A phenylalanine on a helix of the bacterial mRNA interferase HigB marks the site our nanobody faces. Every structure and binding outcome we discuss is predicted by computer, not measured.

The target: MRIVTHKRIQEFVKKHADAELPLRFRYSTTSKKEWNSLNDIKKDFNSVDYVGNHRFVFSIKGNNYRLIAIISFNAKKVYIRFIGTHAEYDEIQDIQNI

The starting nanobody: QWQLVESGGGLVQAGGSLRLSCTASGFSITRALFGWYRQTAGNEREWVAFIDIAGDTIYADSVKGRFTISRDNAKNTVYLQMNSLKPEDTAVYYCAAALRYGGRELVYWGQGTPVTVSS

Predicted structure:
Amino acid sequence: MRIVTHKRIQEFVKKHADAELPLRFRYSTTSKKEWNSLNDIKKDFNSVDYVGNHRFVFSIKGNNYRLIAIISFNAKKVYIRFIGTHAEYDEIQDIQNI
Amino acid sequence: QWQLVESGGGLVQAGGSLRLSCTASGFSITRALFGWYRQTAGNEREWVAFIDIAGDTIYADSVKGRFTISRDNAKNTVYLQMNSLKPEDTAVYYCAAALRYGGRELVYWGQGTPVTVSS
Repeated sequence: MRIVTHKRIQEFVKKHADAELPLRFRYSTTSKKEWNSLNDIKKDFNSVDYVGNHRFVFSIKGNNYRLIAIISFNAKKVYIRFIGTHAEYDEIQDIQNI
Repeated sequence: QWQLVESGGGLVQAGGSLRLSCTASGFSITRALFGWYRQTAGNEREWVAFIDIAGDTIYADSVKGRFTISRDNAKNTVYLQMNSLKPEDTAVYYCAAALRYGGRELVYWGQGTPVTVSS
């Protein structure tokens, strides 16, 4: 998969240094995979949930952080839309349009 | 138990070199992404270099061209070769590893090894 919007990762890890290594590991894994379905994603990251409108939610470093991505299976692209703490994630309004 | 043990820190004059070592036990380094971090007094821990499972490397801008991360799979050890050291490189250096086991992401840290660069 090709990951777009790397800047969001860089900005987040400046404030949350403990997330850098887990996010780097996910970036390396994702960039070497071709996902065609949610089941393919779950083989690599079993704590993923689909929340509608092409948006998938990942738990990072256990329950500490959430990442929301738009995933295009046809284009083989991942668009990072949100990275935050669990508390910040719980405050999201209209998750299907974030 | 899975552990990281760091060594090679010490006192060195500016312009000098040190090689830090991070030996893993309990798992193969080929399964993990490794990072070197450093921390100065009163500041947050900062990233220095990564090496991924495929052996691809990336460096912080402040150390590019001076530091090299590498691994020796036979010794189950990750290295940080630090050349052209500056007083600004004075910090406690930490090795860290991220890997997947049993569907979980696991992160391990070494104890830290202090590096002092004198002017």

Numbering runs sequentially along each chain, not by an antibody scheme. That phenylalanine is target Phe25, and at the outset it meets all three binding loops: Leu33 in CDR1, Ile53 in CDR2, and Ala98 and Arg100 in CDR3. Each trial alters the working design, meaning the best so far, and is compared with it.

## Trial 1: D56G/A97G/A98I

Would you say D56G/A97G/A98I binds more tightly or more loosely than the starting design? More loosely, the prediction says. Binder Ala98 rests against target Leu21 and Phe25, while Asp56 only grazes target Lys32 and Ala97 grazes Leu21. The variant has no reliable pose. Isoleucine may crowd the helix, or the glycines may loosen the loops, but we cannot separate these effects.

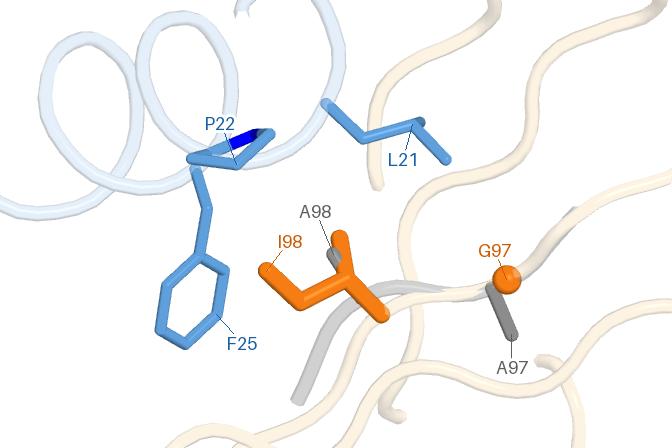
A98I and A97G near target Leu21, Pro22 and Phe25, with old side chains gray, new ones orange and target residues blue. In every panel, a dashed line is a polar contact in that particular model; some don't hold up in repeat predictions, and the text doesn't count them.

## Trial 2: D56S/G103A

How does D56S/G103A change affinity? The prediction lowers it, so the starting design stays. Binder Asp56 in CDR2 and Gly103 in CDR3 scarcely reach target Lys32 and Asn46, respectively. Such faint contacts do not explain the loss, and the variant cannot be placed with confidence.

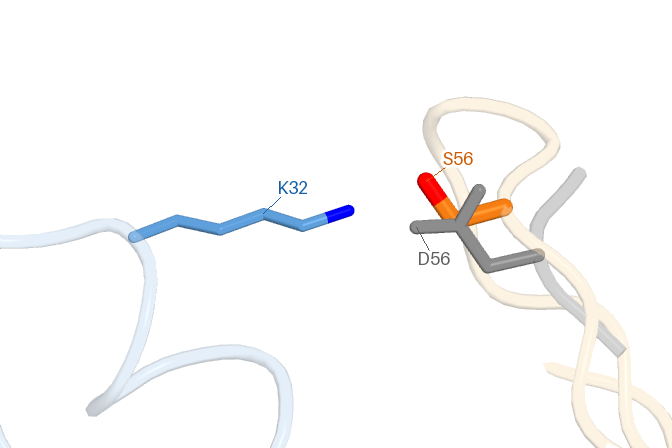
D56S beside target Lys32.

## Trial 3: R100Y

Judge R100Y: does binding drop? No, predicted binding climbs sharply, and this becomes the working design. The binder's arginine lay against target Phe25 and Phe45 and hydrogen-bonded to the backbone of Asp44. Tyrosine keeps both phenylalanines and instead bonds to target Asn46 and the backbone of Asn46 and Ser47. An aromatic ring with a polar tip seems well suited to a spot where greasy rings adjoin a loop.

Contacts also shift elsewhere. Binder Tyr37 and Trp109 take over from Leu33 against target Leu21, binder Glu105 reaches target Pro22, and binder Trp47 and Phe50 leave target Glu20.

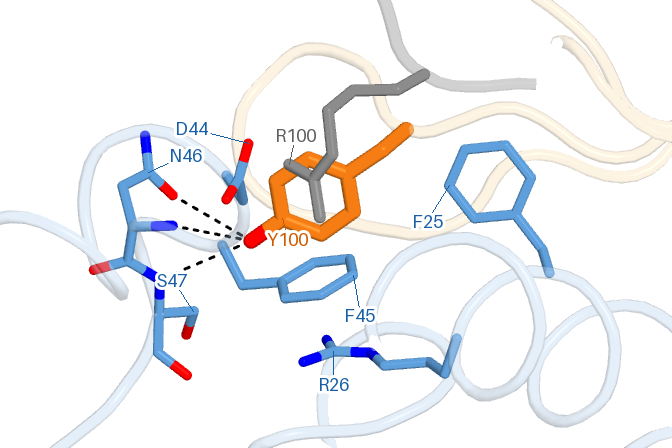
R100Y among target Phe25, Asp44, Phe45, Asn46 and Ser47.

## Trial 4: Y100D

True or false: Y100D would favor binding? False; it is predicted to disfavor it strongly. Aspartate still touches target Phe25 but gives up Phe45 and the hydrogen bonds to Asn46 and Ser47. It is probably too short to span helix and loop, and its charge is a poor match for aromatic neighbors.

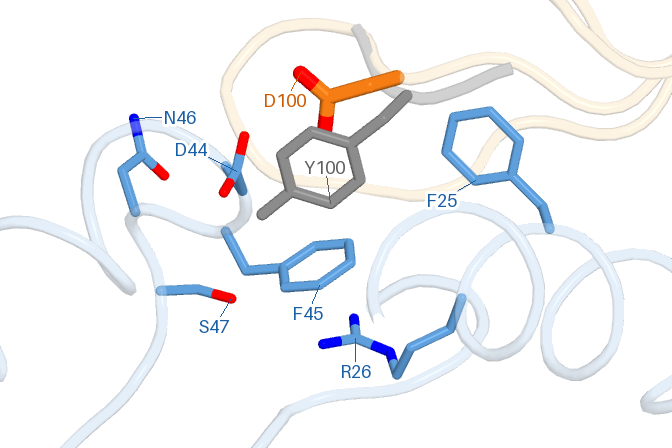
Y100D with target Phe25, Phe45, Asn46 and Ser47.

## Trial 5: R31I

Can you tell me whether R31I binds more tightly or more loosely? Neither; it is expected to bind about as well, and we keep arginine. This CDR1 position only brushes target Phe25 with either side chain, so trading charge for a greasy surface apparently has little to act on.

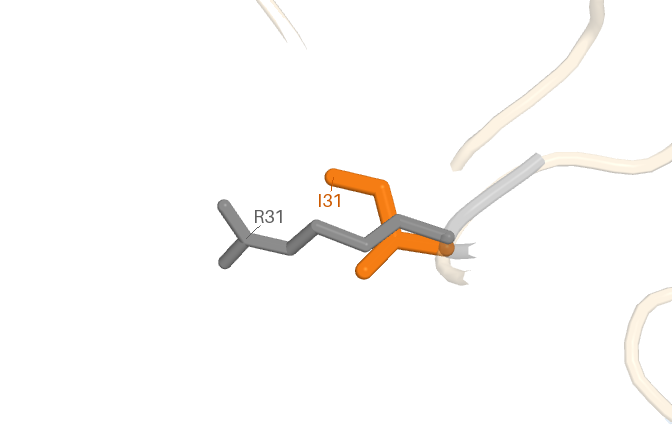
R31I, with no target residue near enough to draw.

## Trial 6: G103K

What does G103K do to affinity? It lowers the computed affinity greatly. Binder Gly103 sits at the fringe of target Asn46 and Ser47, and the lysine variant has no dependable pose. Glycine may permit a backbone turn or a close approach that a side chain spoils. The earlier loss with alanine fits that idea, though it came with another mutation.

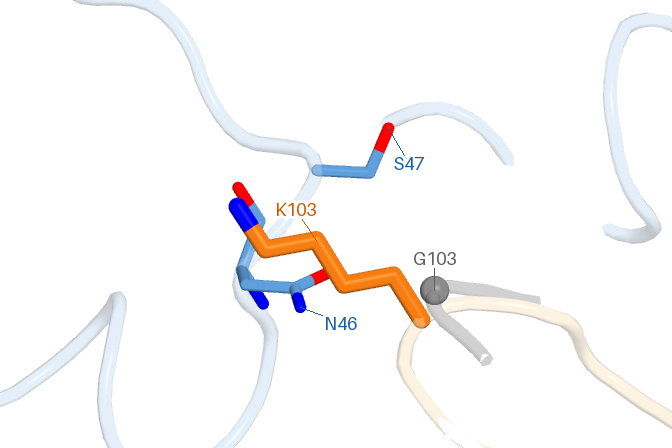
G103K laid onto the earlier design's pose, beside target Asn46 and Ser47.

## Trial 7: R31W

Consider R31W: does binding fall? No, it holds steady in the prediction, and Arg31 stays. Even tryptophan, like the arginine it replaces, hardly meets target Phe25. Very different side chains now fare alike here, suggesting that the position contributes little.

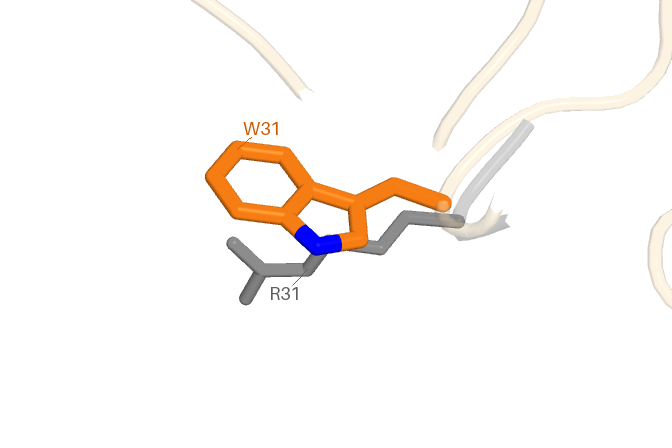
R31W, with no target residue within drawing distance.

## Trial 8: A98H

True or false: A98H would help binding? False; predicted binding is far weaker. In CDR3, the methyl group of Ala98 sits against target Leu21. Histidine yields no trustworthy pose, so we can only infer that its larger, more polar ring lacks room beside the helix.

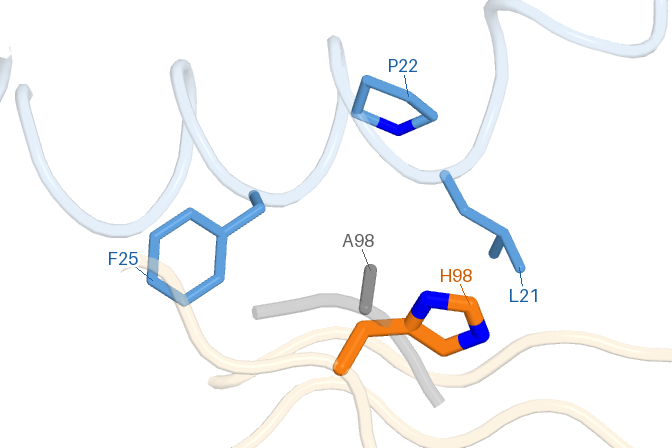
A98H facing target Leu21, Pro22 and Phe25.

## Trial 9: L33I/V107I

Would you expect L33I/V107I to bind more tightly or more loosely? Far more loosely, as modelled. Binder Leu33 lies against target Arg24 and Phe25, and Val107 in CDR3 covers target Leu21 and Pro22. The variant's contacts are uncertain. Both mutations preserve hydrophobic character, which points to shape: a moved branch or an added carbon may upset a snug fit. Either or both could be responsible.

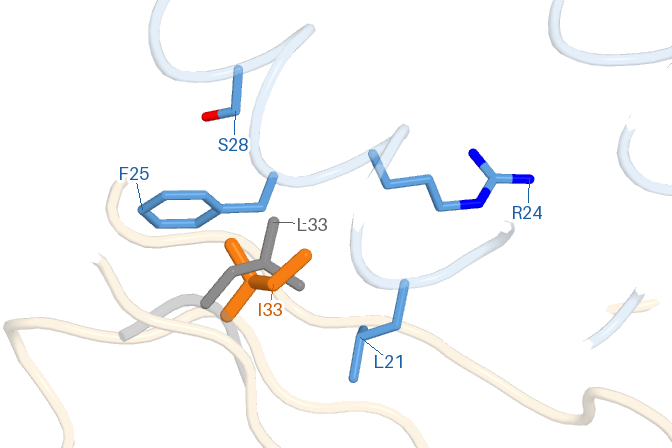
L33I near target Leu21, Arg24, Phe25 and Ser28.

## Trial 10: A54E/E105D/V107D

How does A54E/E105D/V107D affect affinity? It raises the predicted affinity, and all three mutations enter the working design. In CDR2, Glu54 keeps alanine's contact with target Lys32 and adds a salt bridge to it. In CDR3, Asp105 retains glutamate's contact with target Pro22, salt bridge to Arg26 and hydrogen bond to the Lys61 backbone, and now also rests against Lys61. Binder Tyr100 gains contact with target Arg26.

At position 107, aspartate keeps target Leu21 but loses Pro22. Acids plausibly suit the site's basic residues, but a net gain does not mean each mutation helps.

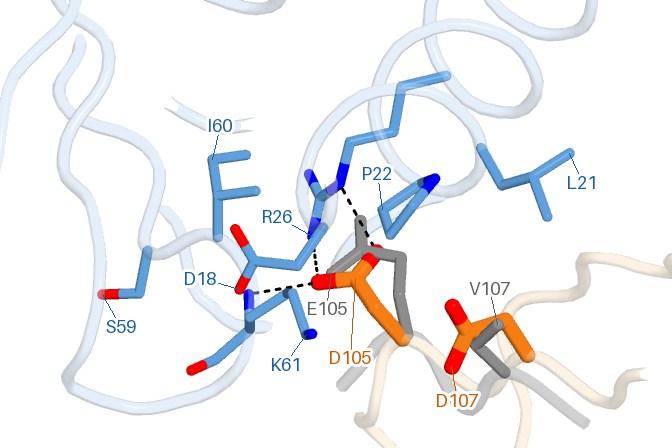
E105D and V107D with target Leu21, Pro22, Arg26 and Lys61.

## Trial 11: D107R

Now judge D107R: does binding drop? Yes, predicted binding drops steeply. Binder Asp107 touched target Leu21, whereas the arginine variant adopts a different pose, with its new positive charge near target Arg81. That repulsion may hurt, though the move itself suggests that a long, charged side chain fits poorly in the original spot.

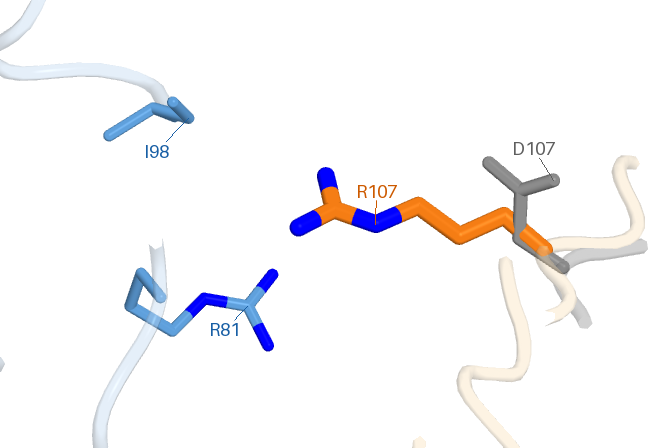
D107R near target Arg81 and Ile98, with the old binder laid onto the new pose.

## Trial 12: D107V

True or false: D107V would favor binding? True, by prediction, and valine returns to the working design. Where aspartate touched only target Leu21, valine covers Pro22 as well, and binder Leu99 settles against target Phe25. A compact nonpolar side chain seems to suit this patch. The gain in trial 10 therefore probably came from position 54, position 105 or both.

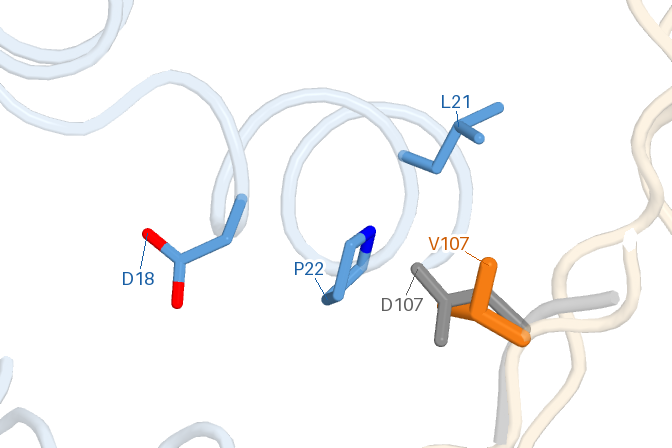
D107V beside target Asp18, Leu21 and Pro22.

## Trial 13: I53M/A98G

Tell me, does I53M/A98G bind more tightly or more loosely? More tightly, in the prediction, and we carry both mutations forward. Binder Ile53 by now only skimmed target Phe25, Ser28 and Thr29, while the longer, flexible methionine nestles against Phe25 and Thr29. Glycine at 98 trades alanine's contact with target Leu21 for a light touch on Leu21 and Phe25. Extra reach in CDR2, extra room in CDR3 or both may account for the gain.

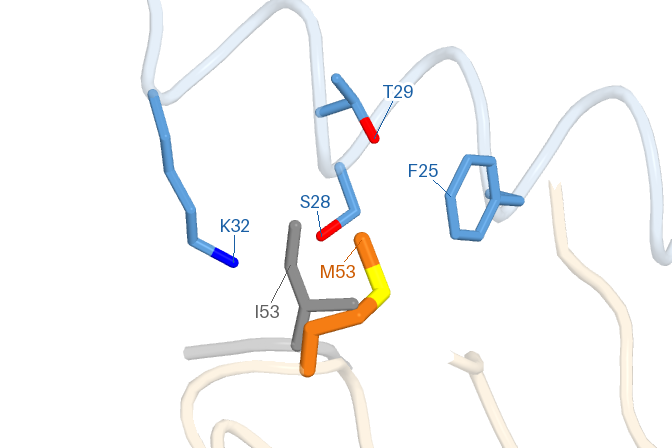
I53M with target Phe25, Ser28, Thr29 and Lys32.

## Trial 14: D105Y/V107I

What happens to affinity with D105Y/V107I? It is computed to fall a long way, and no convincing pose emerges. Tyrosine cannot reproduce the salt bridge from binder Asp105 to target Arg26, and isoleucine may overfill valine's place on target Leu21 and Pro22. V107I has now featured in two large losses, but never alone, so its role stays unsettled.

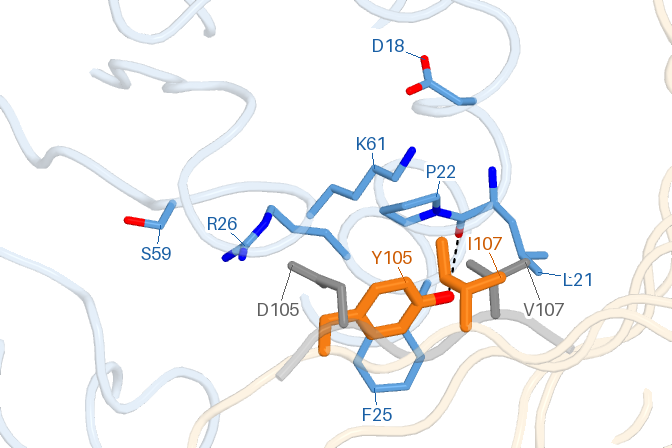
D105Y and V107I near target Leu21, Pro22, Arg26 and Lys61.

## Trial 15: F50K/A97M/L99M

Weigh up F50K/A97M/L99M: does binding drop? Yes, modelled binding drops. Phe50 in CDR2 lay against target Leu21 and Arg24. Lysine gains a salt bridge to target Glu20, but loses Leu21 and puts a positive charge against Arg24. The CDR3 methionines behave like their predecessors, with 97 grazing target Leu21 and 99 touching Phe25.

Elsewhere, binder Asp52 loses its hydrogen bond to target Ser28, and Met53 leaves target Thr29. Lysine is the likeliest cause, though this trial does not isolate it.

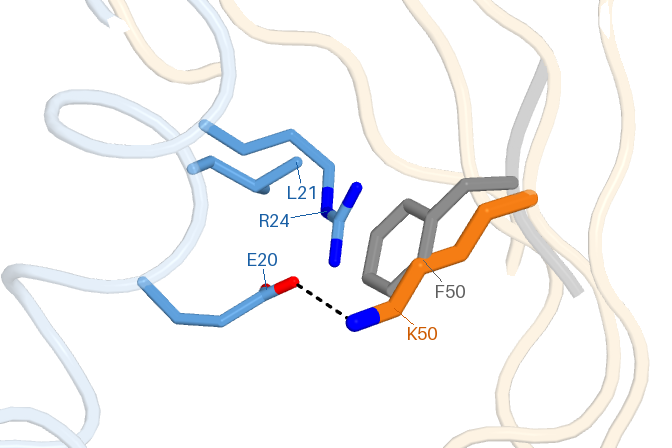
F50K among target Glu20, Leu21 and Arg24.

## Trial 16: G98A/Y100R

True or false: G98A/Y100R would strengthen binding? False; it is expected to weaken it greatly. Binder Ala98 regains target Leu21. Arg100 keeps target Phe25, Phe45 and a hydrogen bond to Asn46, with its backbone partner switching from Asn46 to Asp44. But where tyrosine rested on target Arg26, arginine brings a like charge.

Binder Leu99 and Asp105 also stop packing against target Phe25 and Lys61, respectively, although Glu54 gains a salt bridge to Lys32. Trial 3 suggests that losing tyrosine explains much of the decline.

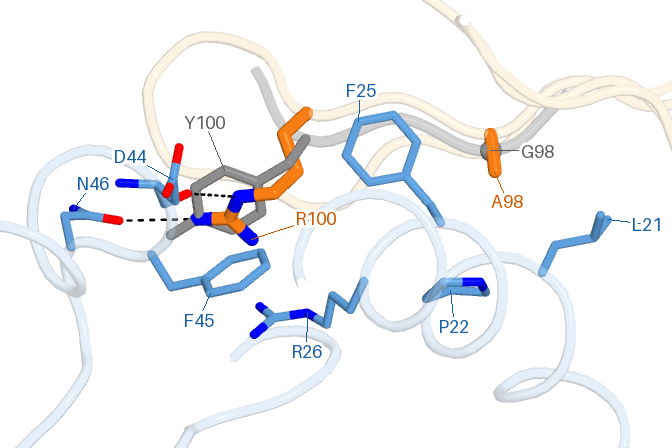
Y100R and G98A with target Leu21, Phe25, Arg26, Phe45 and Asn46.

## Trial 17: E54A

Would you say E54A binds more tightly or more loosely? Neither; predicted binding is about the same, so Glu54 stays. Both side chains touch target Lys32, and binder Asp52 gains packing against target Ser28. In the working design it is Asp52 that forms the salt bridge to Lys32, which may make a second acid dispensable.

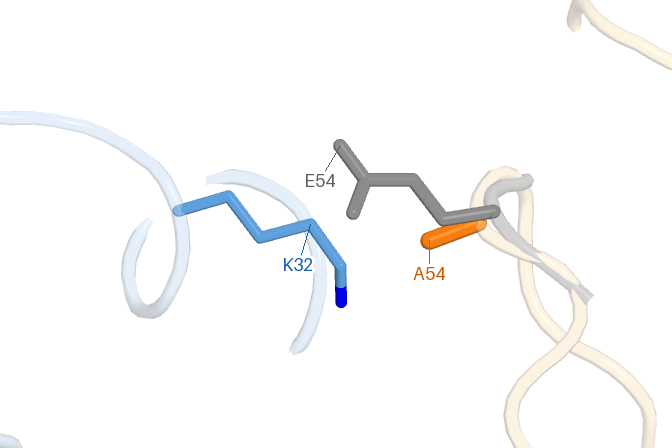
E54A beside target Lys32.

## What the predictions favor

The best design overall carries I53M/A54E/A98G/R100Y/E105D. It is predicted to bind far better than the start, with a confidently modelled interface.

Its sequence: QWQLVESGGGLVQAGGSLRLSCTASGFSITRALFGWYRQTAGNEREWVAFIDMEGDTIYADSVKGRFTISRDNAKNTVYLQMNSLKPEDTAVYYCAAGLYYGGRDLVYWGQGTPVTVSS

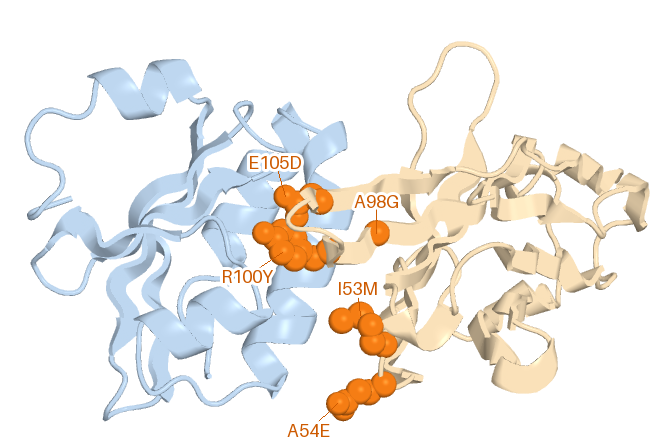
The whole final complex, with the target pale blue, the binder pale orange and the side chains that differ from the start as orange spheres.

So what does HigB want from a binder? Most clearly, the predictions favor tyrosine at 100, spanning target Phe25 and Phe45 and hydrogen-bonding to Asn46, and valine at 107, covering target Leu21 and Pro22. Binder Leu33, Phe50, Met53, Leu99 and Trp109 supply further nonpolar contact along the helix, though none is tested alone.

Around that core, the favored design pairs acids at 52 and 105 with target Lys32 and Arg26, and its framework Tyr37 hydrogen-bonds to target Glu20. Binder positions 31 and 54 tolerate the alternatives tried.

The predictions favor staying small at 98 and keeping glycine at 103. They argue against aspartate or arginine at 100 and 107 and, less certainly because mutations came together, against lysine at 50, tyrosine at 105 and isoleucine at 33 or 107.